The target is a bacterial AraC-like ligand binding domain-containing protein.

Target sequence: MNKIDFKTFEREALASGHDEALERRWEPNSQQGTHSHPFDAEAVVVQGEMWLTCKGTTRHLLPGDTFTLERGELHEERYGPVGATYWVARRNAVKREQGASTPDEKSVL

Starting nanobody, numbered sequentially: QLQLVESGGGLVQAGGSMRLSCAASRNSNNSVMGWHRQAPGKQRELVAKIYGDITNYADSVKGRFTISRDNTKNTVYLQMNSLKVEDTAVYYCAAYIPVRGEYYWGQGTQVTVSS

Here is the predicted structure of the unmutated complex.
């Protein structure tokens, strides 16, 4: 009963008005240069570690840490030696017709 | 809408132990719950937080403090052992719901560690 799971995160995200929720897994030592997305993102790290740079400030994020990015916000990321997994809720993402996967599978966030 | 009430603070001698409690007004299973503290003249700092079974601690308290939760009582605990004068502060319970992007704060409870 103390465990969290992605289905619970997804249910709460959709109930709160987000368009979708995803589990994102990142390979060891991967890096993503400065970029932005046309959607808002709210996320929680659940495994591994990452560094998120936004507005000139870098945050070291560990499991249980959260981050928020507004659409169009420039950011960059670096992932630790065991990679990282986060759960992300998105708003203004591509709408789904019949439960299909999001077409933007290569989105960093 | 989420209300947090801390209890358990007080005066304790260095080397002693104390347990803080934080009762949430409703189900907080999906929240990142935690404790922050603010000593006189200093900025508020994270002490410990818990999300599911995932825990994080400030370096200054690792090995001495333990955060836990009882989801059936919507309550989070901070067990503080081997207390030091430097642990003297007002301790605040906090909740962050990832999908909402907002923090909720309790009113704080004073912990005073005397030498």
């Amino acid at each position: 009963m103390n465990k969290i799971d992605f289905k619970t995160f997804e249910r709460e995200a959709l109930a709160s008005g987000h368009d979708e929720a995803l589990e994102r897994r990142w390979e060891p030592n991967s890096q993503q240069g400065t970029h932005s997305h046309p959607f808002d993102a709210e996320a929680v790290v659940v495994q591994g570690e990452m560094w998120l740079t936004c507005k000139g400030t870098t945050r070291h994020l560990l499991p249980g840490d959260t981050f928020t990015l507004e659409r169009g916000e420039l950011h960059e990321e670096r992932y630790g030696p065991v990679g990282a997994t986060y759960w992300v809720a998105r708003r203004n993402a591509v709408k789904r017709e019949q439960g299909a996967s999001t077409p933007d599978e290569k989105s960093v966030l | 809408q989420l209300q947090l009430v801390e209890s358990g603070g007080g005066l304790v001698q260095a080397g002693g132990s104390m347990r803080l409690s934080c009762a949430a007004s409703r189900n907080s299973n999906n929240s990142v719950m935690g404790w922050h503290r603010q000593a006189p003249g200093k900025q508020r700092e994270l002490v410990a937080k818990i999300y599911g079974d995932i825990t994080n601690y400030a370096d200054s308290v690792k090995g001495r403090f333990t955060i836990s939760r009882d989801n059936t009582k919507n309550t989070v605990y901070l067990q503080m052992n081997s207390l030091k004068v430097e642990d003297t502060a007002v301790y605040y319970c906090a909740a962050y719901i990832p999908v909402r992007g907002e923090y909720y704060w309790g009113q704080g409870t004073q912990v005073t560690v005397s030498s």

All structures and binding effects here are computed, not measured.

## Candidate 1

Problem: Does the N56F variant show enhanced predicted affinity over the starting nanobody?

Solution: No, predicted affinity is diminished. In the binder's CDR2, N56 grazes target L62, P63, G64 and D65. Phenylalanine finds no steady partner there, and binder V99 loses its backbone hydrogen bond to target H18. This site may suit a small polar side chain.

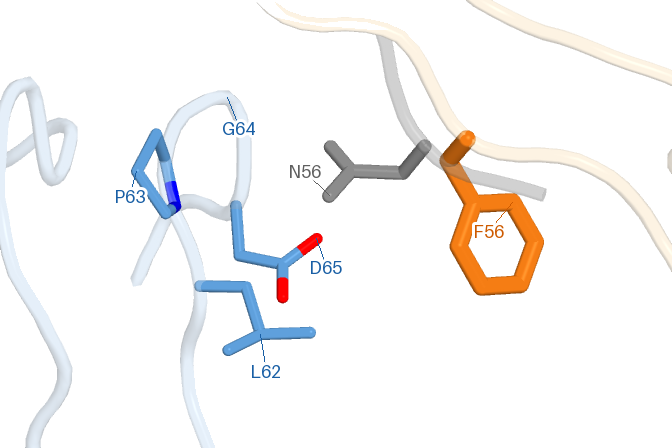
N56F beside target L62, P63, G64 and D65, with the old side chain gray, the new one orange and target residues blue. Here and below, any dashes link polar atoms that lie close in one sampled model; some don't hold up in repeat predictions, and the text doesn't count them.

## Candidate 2

Problem: Does V32T damage the interface?

Solution: Yes, predicted binding suffers badly. V32 in CDR1 only brushes target G64 and T66, yet with threonine the binder cannot be placed reliably. Swapping a methyl for a hydroxyl may disturb the loop's support, but such light contacts do not explain the loss.

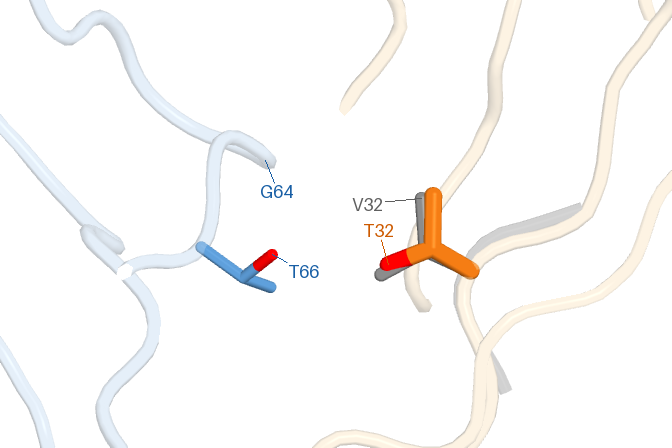
V32T near target G64 and T66.

## Candidate 3

Problem: Does V99N make the nanobody bind better in the model?

Solution: No, it is predicted to bind worse. V99 in CDR3 rests against F9, E12 and A13 of the target helix. Asparagine leaves the pose uncertain, probably because its amide is a poor partner for the nonpolar parts of those residues.

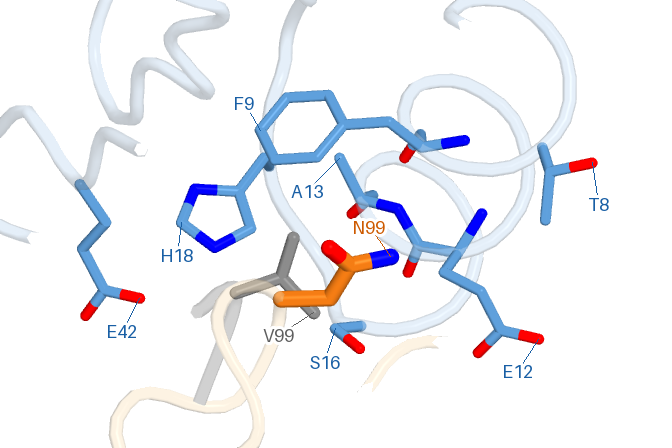
V99N laid onto the parent's pose, near target F9, E12, A13 and H18.

## Candidate 4

Problem: Does P98F strengthen predicted binding?

Solution: Yes, predicted binding strengthens greatly, and this becomes the parent sequence. P98 in CDR3 lies against target strand residues V44 and T66. Phenylalanine keeps both and reaches target F9 and E42, apparently filling space between helix and strands. Binder N30 and Y51 gain packing with target F9 and W87 respectively, and binder Y96 hydrogen-bonds to target E42, although binder V99 loses its helix packing.

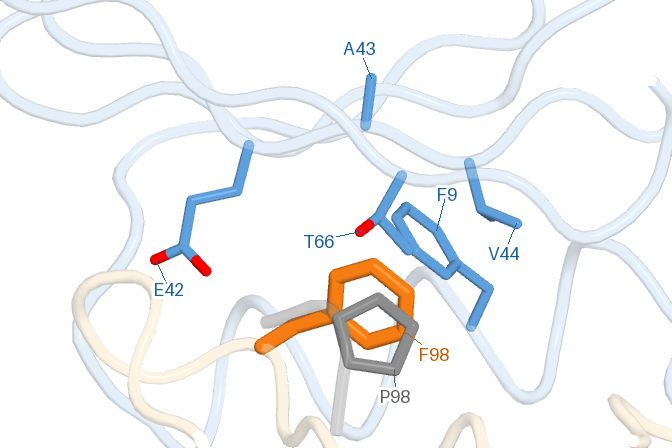
P98F among target F9, E42, V44 and T66.

## Candidate 5

Problem: How does G52I change modelled binding?

Solution: It erodes modelled binding. G52 in CDR2 scarcely meets target N2 and I4. Isoleucine reaches target K3, I4 and W87, but binder Y51 loses its contact with I4. The added bulk may come at its neighbour's expense.

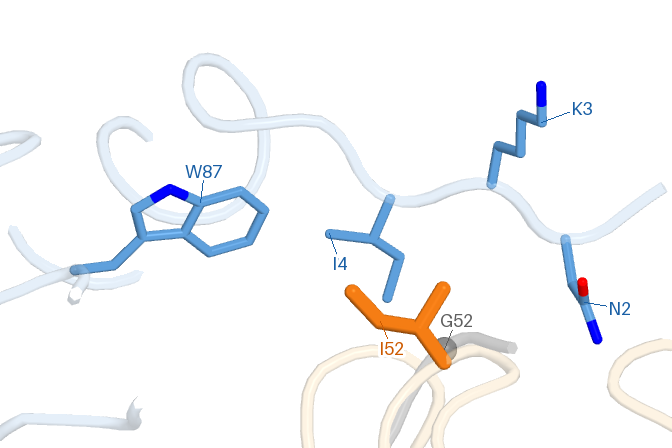
G52I beside target N2, K3, I4 and W87.

## Candidate 6

Problem: Is Y51V bad news for predicted binding?

Solution: Yes, predicted binding suffers severely. Y51 in CDR2 covers a hydrophobic patch formed by target I4, V44 and W87. With valine, no dependable complex emerges. It is hydrophobic too, but probably too short to replace the ring.

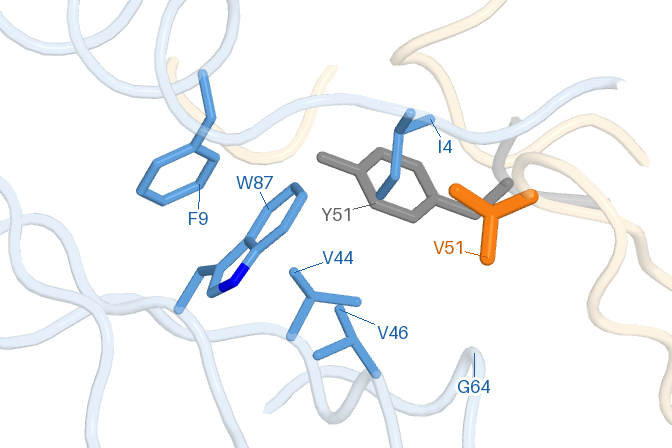
Y51V facing target I4, V44 and W87.

## Candidate 7

Problem: Does Y51G+N56D show enhanced predicted affinity over the parent sequence?

Solution: No, predicted affinity is greatly diminished, and the pose is unresolved. Glycine removes the ring that meets target I4, V44 and W87. Aspartate replaces an amide that, in this parent, hydrogen-bonds to the backbone of target P63. Either mutation could be responsible.

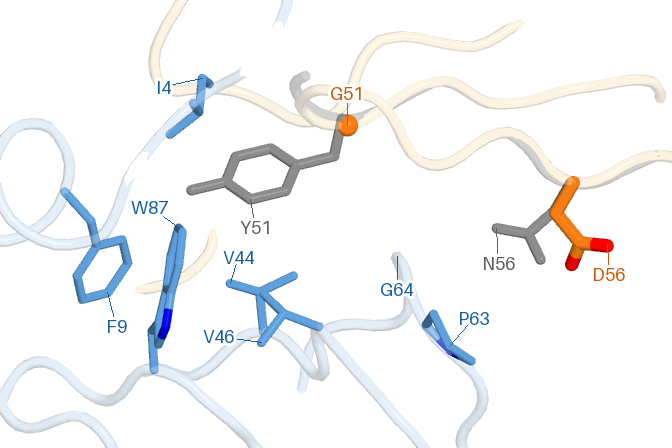
Y51G+N56D laid onto the parent's pose, near target I4, V44, P63 and W87.

## Candidate 8

Problem: Does N30R harm the interface?

Solution: Yes, binding is expected to suffer. N30 in CDR1 sits against target F9 and E12. Arginine trades F9 for target T8 and comes close to target R11. Repulsion between these positive charges may outweigh new hydrogen bonds from binder D53 and N71 to target N2.

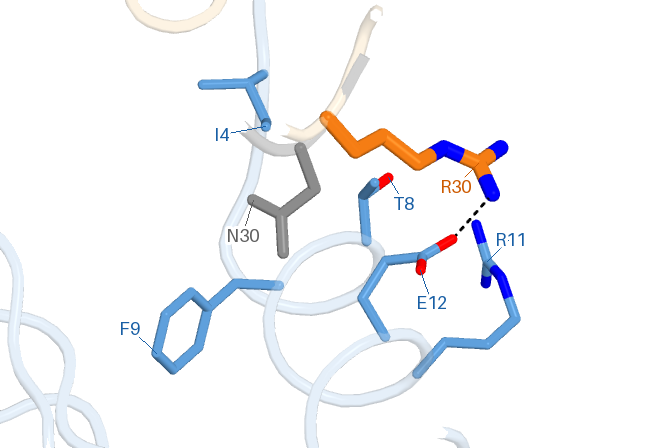
N30R beside target T8, F9, R11 and E12.

## Candidate 9

Problem: Does G52I+I97D make the nanobody bind better in the model?

Solution: Yes, predicted binding goes up, and both mutations are carried forward. Binder I52 now contacts target M1, D5 and W87. In CDR3, I97 only skims target E42, and D97 has no stable partner. Binder R100 gains a salt bridge to target E12 and packing with S16, while hydrogen bonds from binder Y96 and R100 to target E42 disappear. Since G52I alone hurts the same parent, I97D makes the difference in this pairing, perhaps by reshaping CDR3.

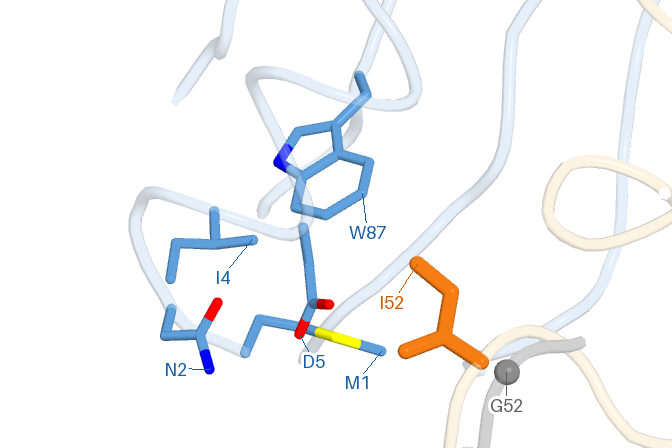
G52I near target M1, I4, D5 and W87.

## Candidate 10

Problem: Does I52M strengthen predicted binding?

Solution: Yes, it strengthens predicted binding and joins the parent sequence. Methionine keeps target D5 and W87, releases M1 and adds I4 and T8. Its flexible, unbranched chain plausibly fits where isoleucine is awkward. Alongside it, binder D53 forms a backbone-to-backbone hydrogen bond with target N2, and binder I54 reaches target I4.

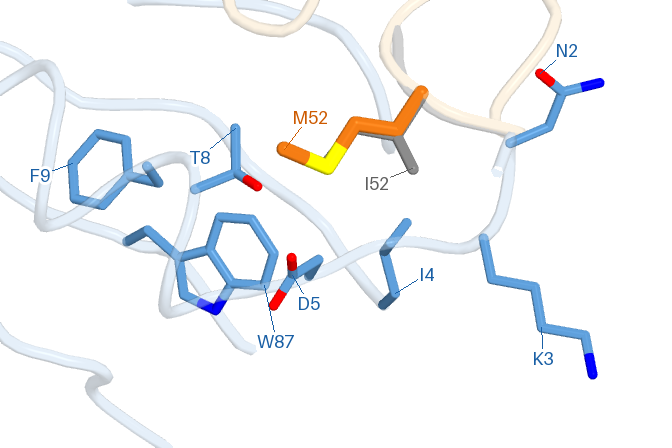
I52M among target I4, D5, T8 and W87.

## Candidate 11

Problem: Is N30F+Y51E bad news for predicted binding?

Solution: Yes, predicted binding suffers heavily, and the binder adopts a different pose. Its position 30 leaves target F9 and E12 and merely grazes A15 and S16. Its position 51 abandons target V44 and W87 for a salt bridge with R11, near the like-charged E12. Charge probably suits the hydrophobic patch poorly, though the two effects cannot be separated.

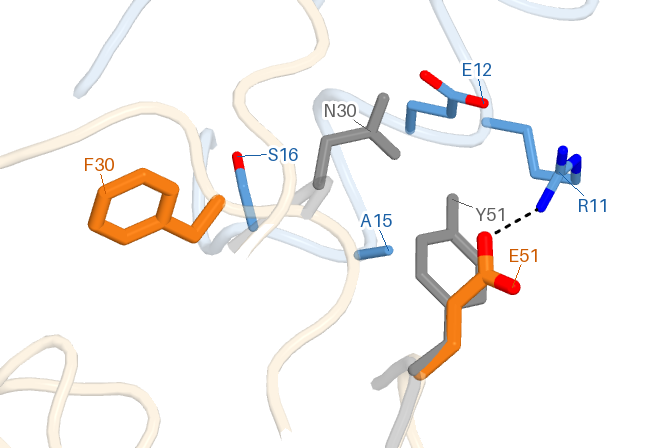
N30F+Y51E near target R11, E12, A15 and S16, with the old binder laid onto the new pose.

## Candidate 12

Problem: How does V99L change modelled binding?

Solution: It leaves modelled binding about as it is, and the parent keeps valine. Binder V99, back on the helix in this parent, contacts target F9, E12, A13 and S16. Leucine exchanges S16 for target H18, while binder R100 loses its salt bridge. Either aliphatic side chain seems adequate.

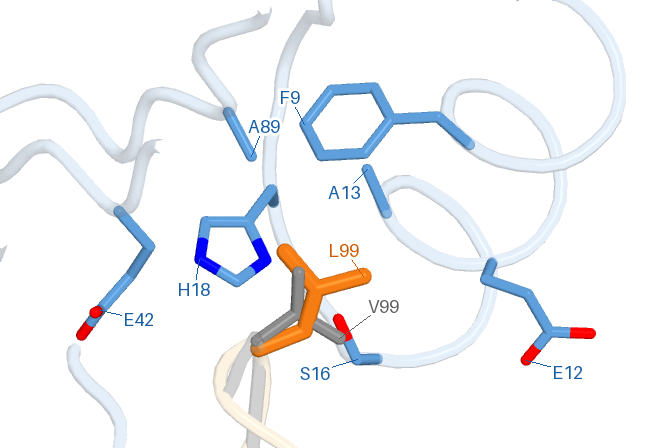
V99L near target F9, E12, A13 and H18, with the old binder laid onto the new pose.

## Candidate 13

Problem: Does I54K show enhanced predicted affinity over the parent sequence?

Solution: No, predicted affinity is comparable, and isoleucine stays. I54 in CDR2 touches target I4, V46 and P63. Lysine retains V46 and P63 and adds target G64, although binder M52 loses some packing. Lysine's hydrocarbon stem can presumably stand in for isoleucine.

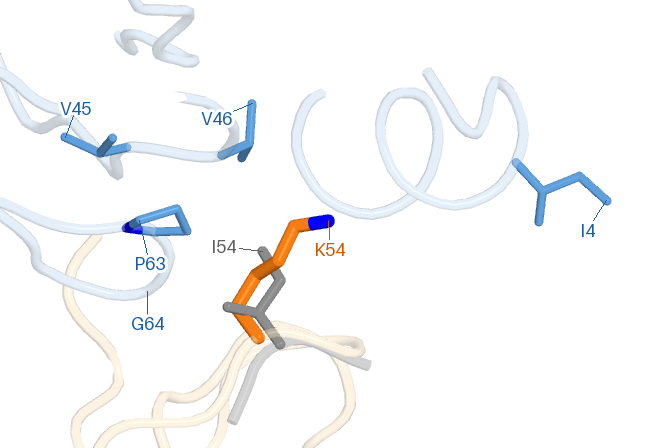
I54K beside target I4, V46, P63 and G64.

## Candidate 14

Problem: Does N56D alone damage the interface?

Solution: Yes, predicted binding drops sharply, with no trustworthy pose. Binder N56 hydrogen-bonds to the backbone of target P63. Aspartate has nearly the same shape but cannot donate a hydrogen bond to a carbonyl, and its negative charge may be unwelcome there.

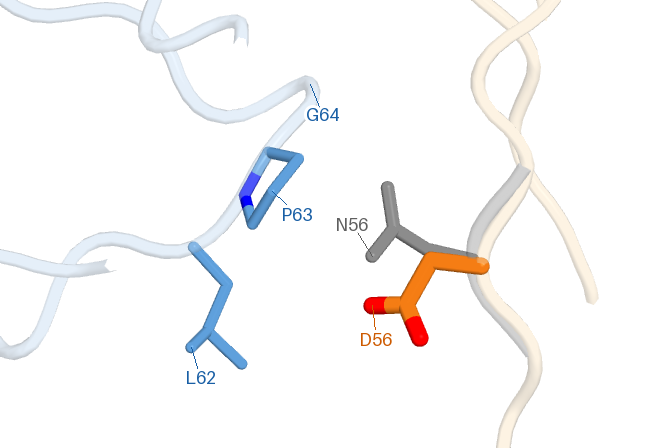
N56D beside target L62, P63 and G64.

## Candidate 15

Problem: Does N56K+Y96F make the nanobody bind better in the model?

Solution: No, it is predicted to bind far worse, and its placement becomes uncertain. Lysine replaces the amide bonded to target P63, while binder Y96, only lightly touching target T66, loses its hydroxyl. The other position 56 variants cast suspicion on N56K, but neither mutation is isolated.

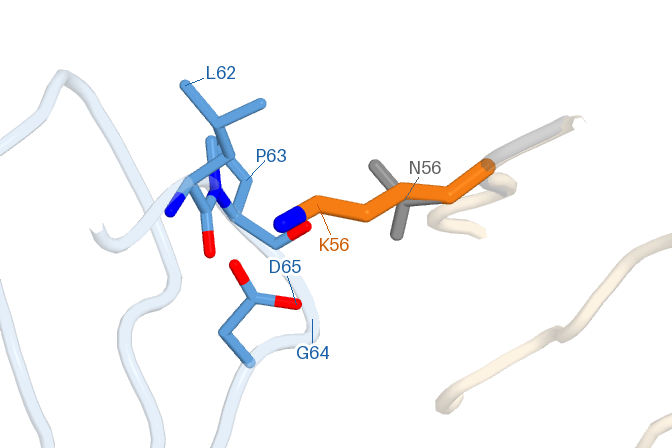
N56K laid onto the parent's pose, near target L62, P63, G64 and D65.

## Candidate 16

Problem: Does M52Y strengthen predicted binding?

Solution: No, predicted binding gets much weaker. Tyrosine keeps target I4 and T8 but loses D5 and W87, and binder V99 loses packing along the target helix. A rigid ring may be unable to follow methionine's path, shifting the binder instead.

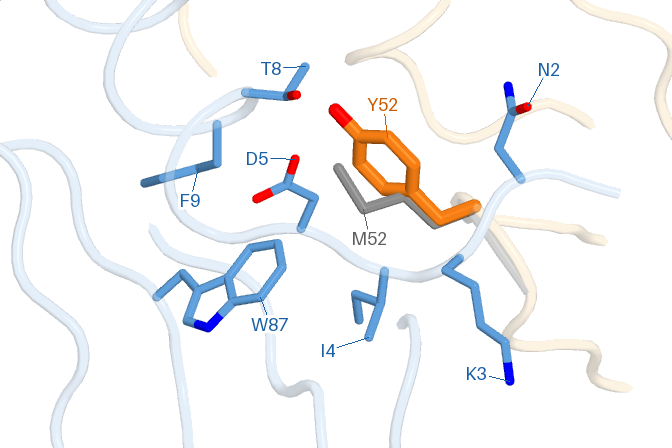
M52Y among target I4, D5, T8 and W87.

## Candidate 17

Problem: How does K49H+F98Q change modelled binding?

Solution: It erodes modelled binding severely, leaving no reliable pose. K49 in CDR2 forms a salt bridge with target D65, which the shorter, mostly neutral histidine is unlikely to keep. Glutamine removes the ring lying against target F9, A43, V44 and T66. Both losses may contribute.

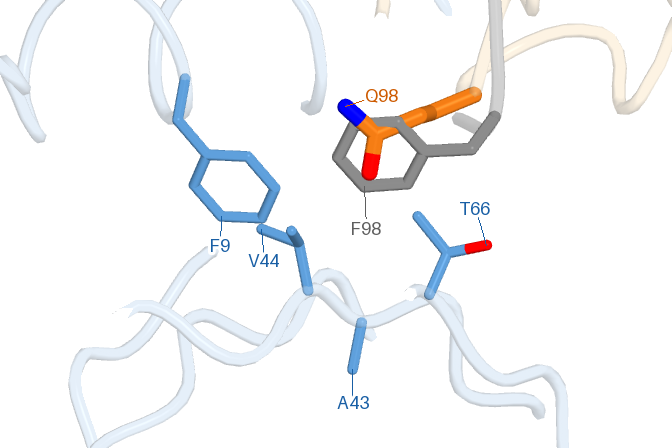
F98Q laid onto the parent's pose, among target F9, A43, V44 and T66.

## Candidate 18

Problem: Is N30M bad news for predicted binding?

Solution: Yes, predicted binding suffers greatly. Methionine meets target F9 and E12 just as asparagine does, so local contacts do not explain it. CDR2 may be displaced: its Y51 loses target W87, its M52 loses target D5, and its D53 loses the backbone bond to target N2.

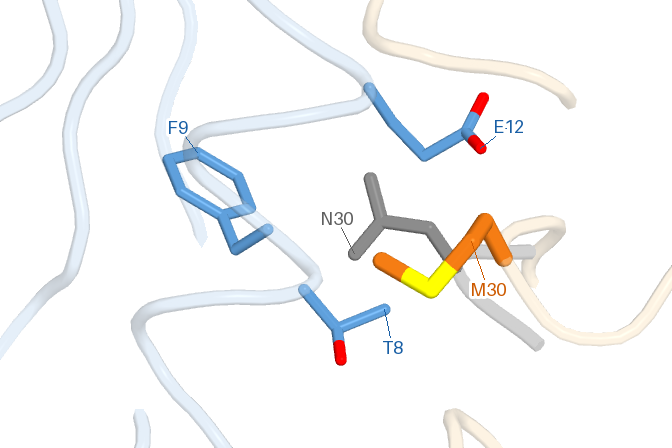
N30M beside target T8, F9 and E12.

## What this target wants

The best design is candidate 10, which carries G52M+I97D+P98F and is predicted to bind far better than the start.

Final sequence: QLQLVESGGGLVQAGGSMRLSCAASRNSNNSVMGWHRQAPGKQRELVAKIYMDITNYADSVKGRFTISRDNTKNTVYLQMNSLKVEDTAVYYCAAYDFVRGEYYWGQGTQVTVSS

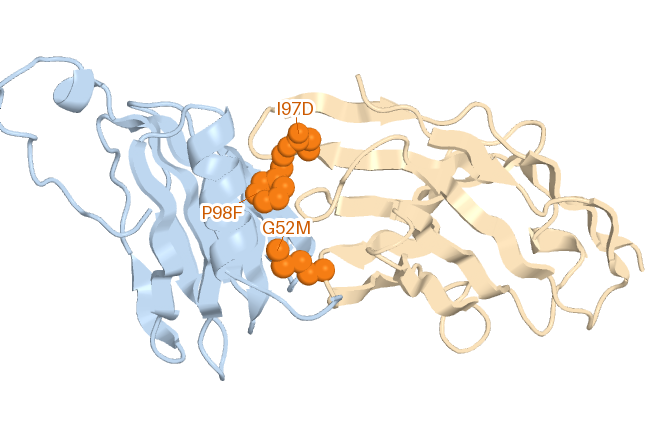
The final complex, with the target pale blue, the binder pale orange and side chains that differ from the start as orange spheres.

The predictions favor a binder that covers the hydrophobic surface around target I4, F9, V44 and W87, using aromatic rings at binder positions 51 and 98 and a flexible methionine at 52. Valine or leucine at 99 suits the target helix, and 54 accepts isoleucine or lysine.

Around this core, they favor asparagine at binder position 56 for the backbone of target P63, asparagine at 30 and valine at 32. Binder D97 appears to help indirectly. The best design also pairs binder K49 with target D65 and binder R100 with target E12, though the first is never changed alone and the second bridge seems dispensable.

The predictions discourage shrinking or charging binder position 51, tyrosine at 52, long side chains at 30, polar replacements at 32, 99 and probably 98, and a ring or charge at 56.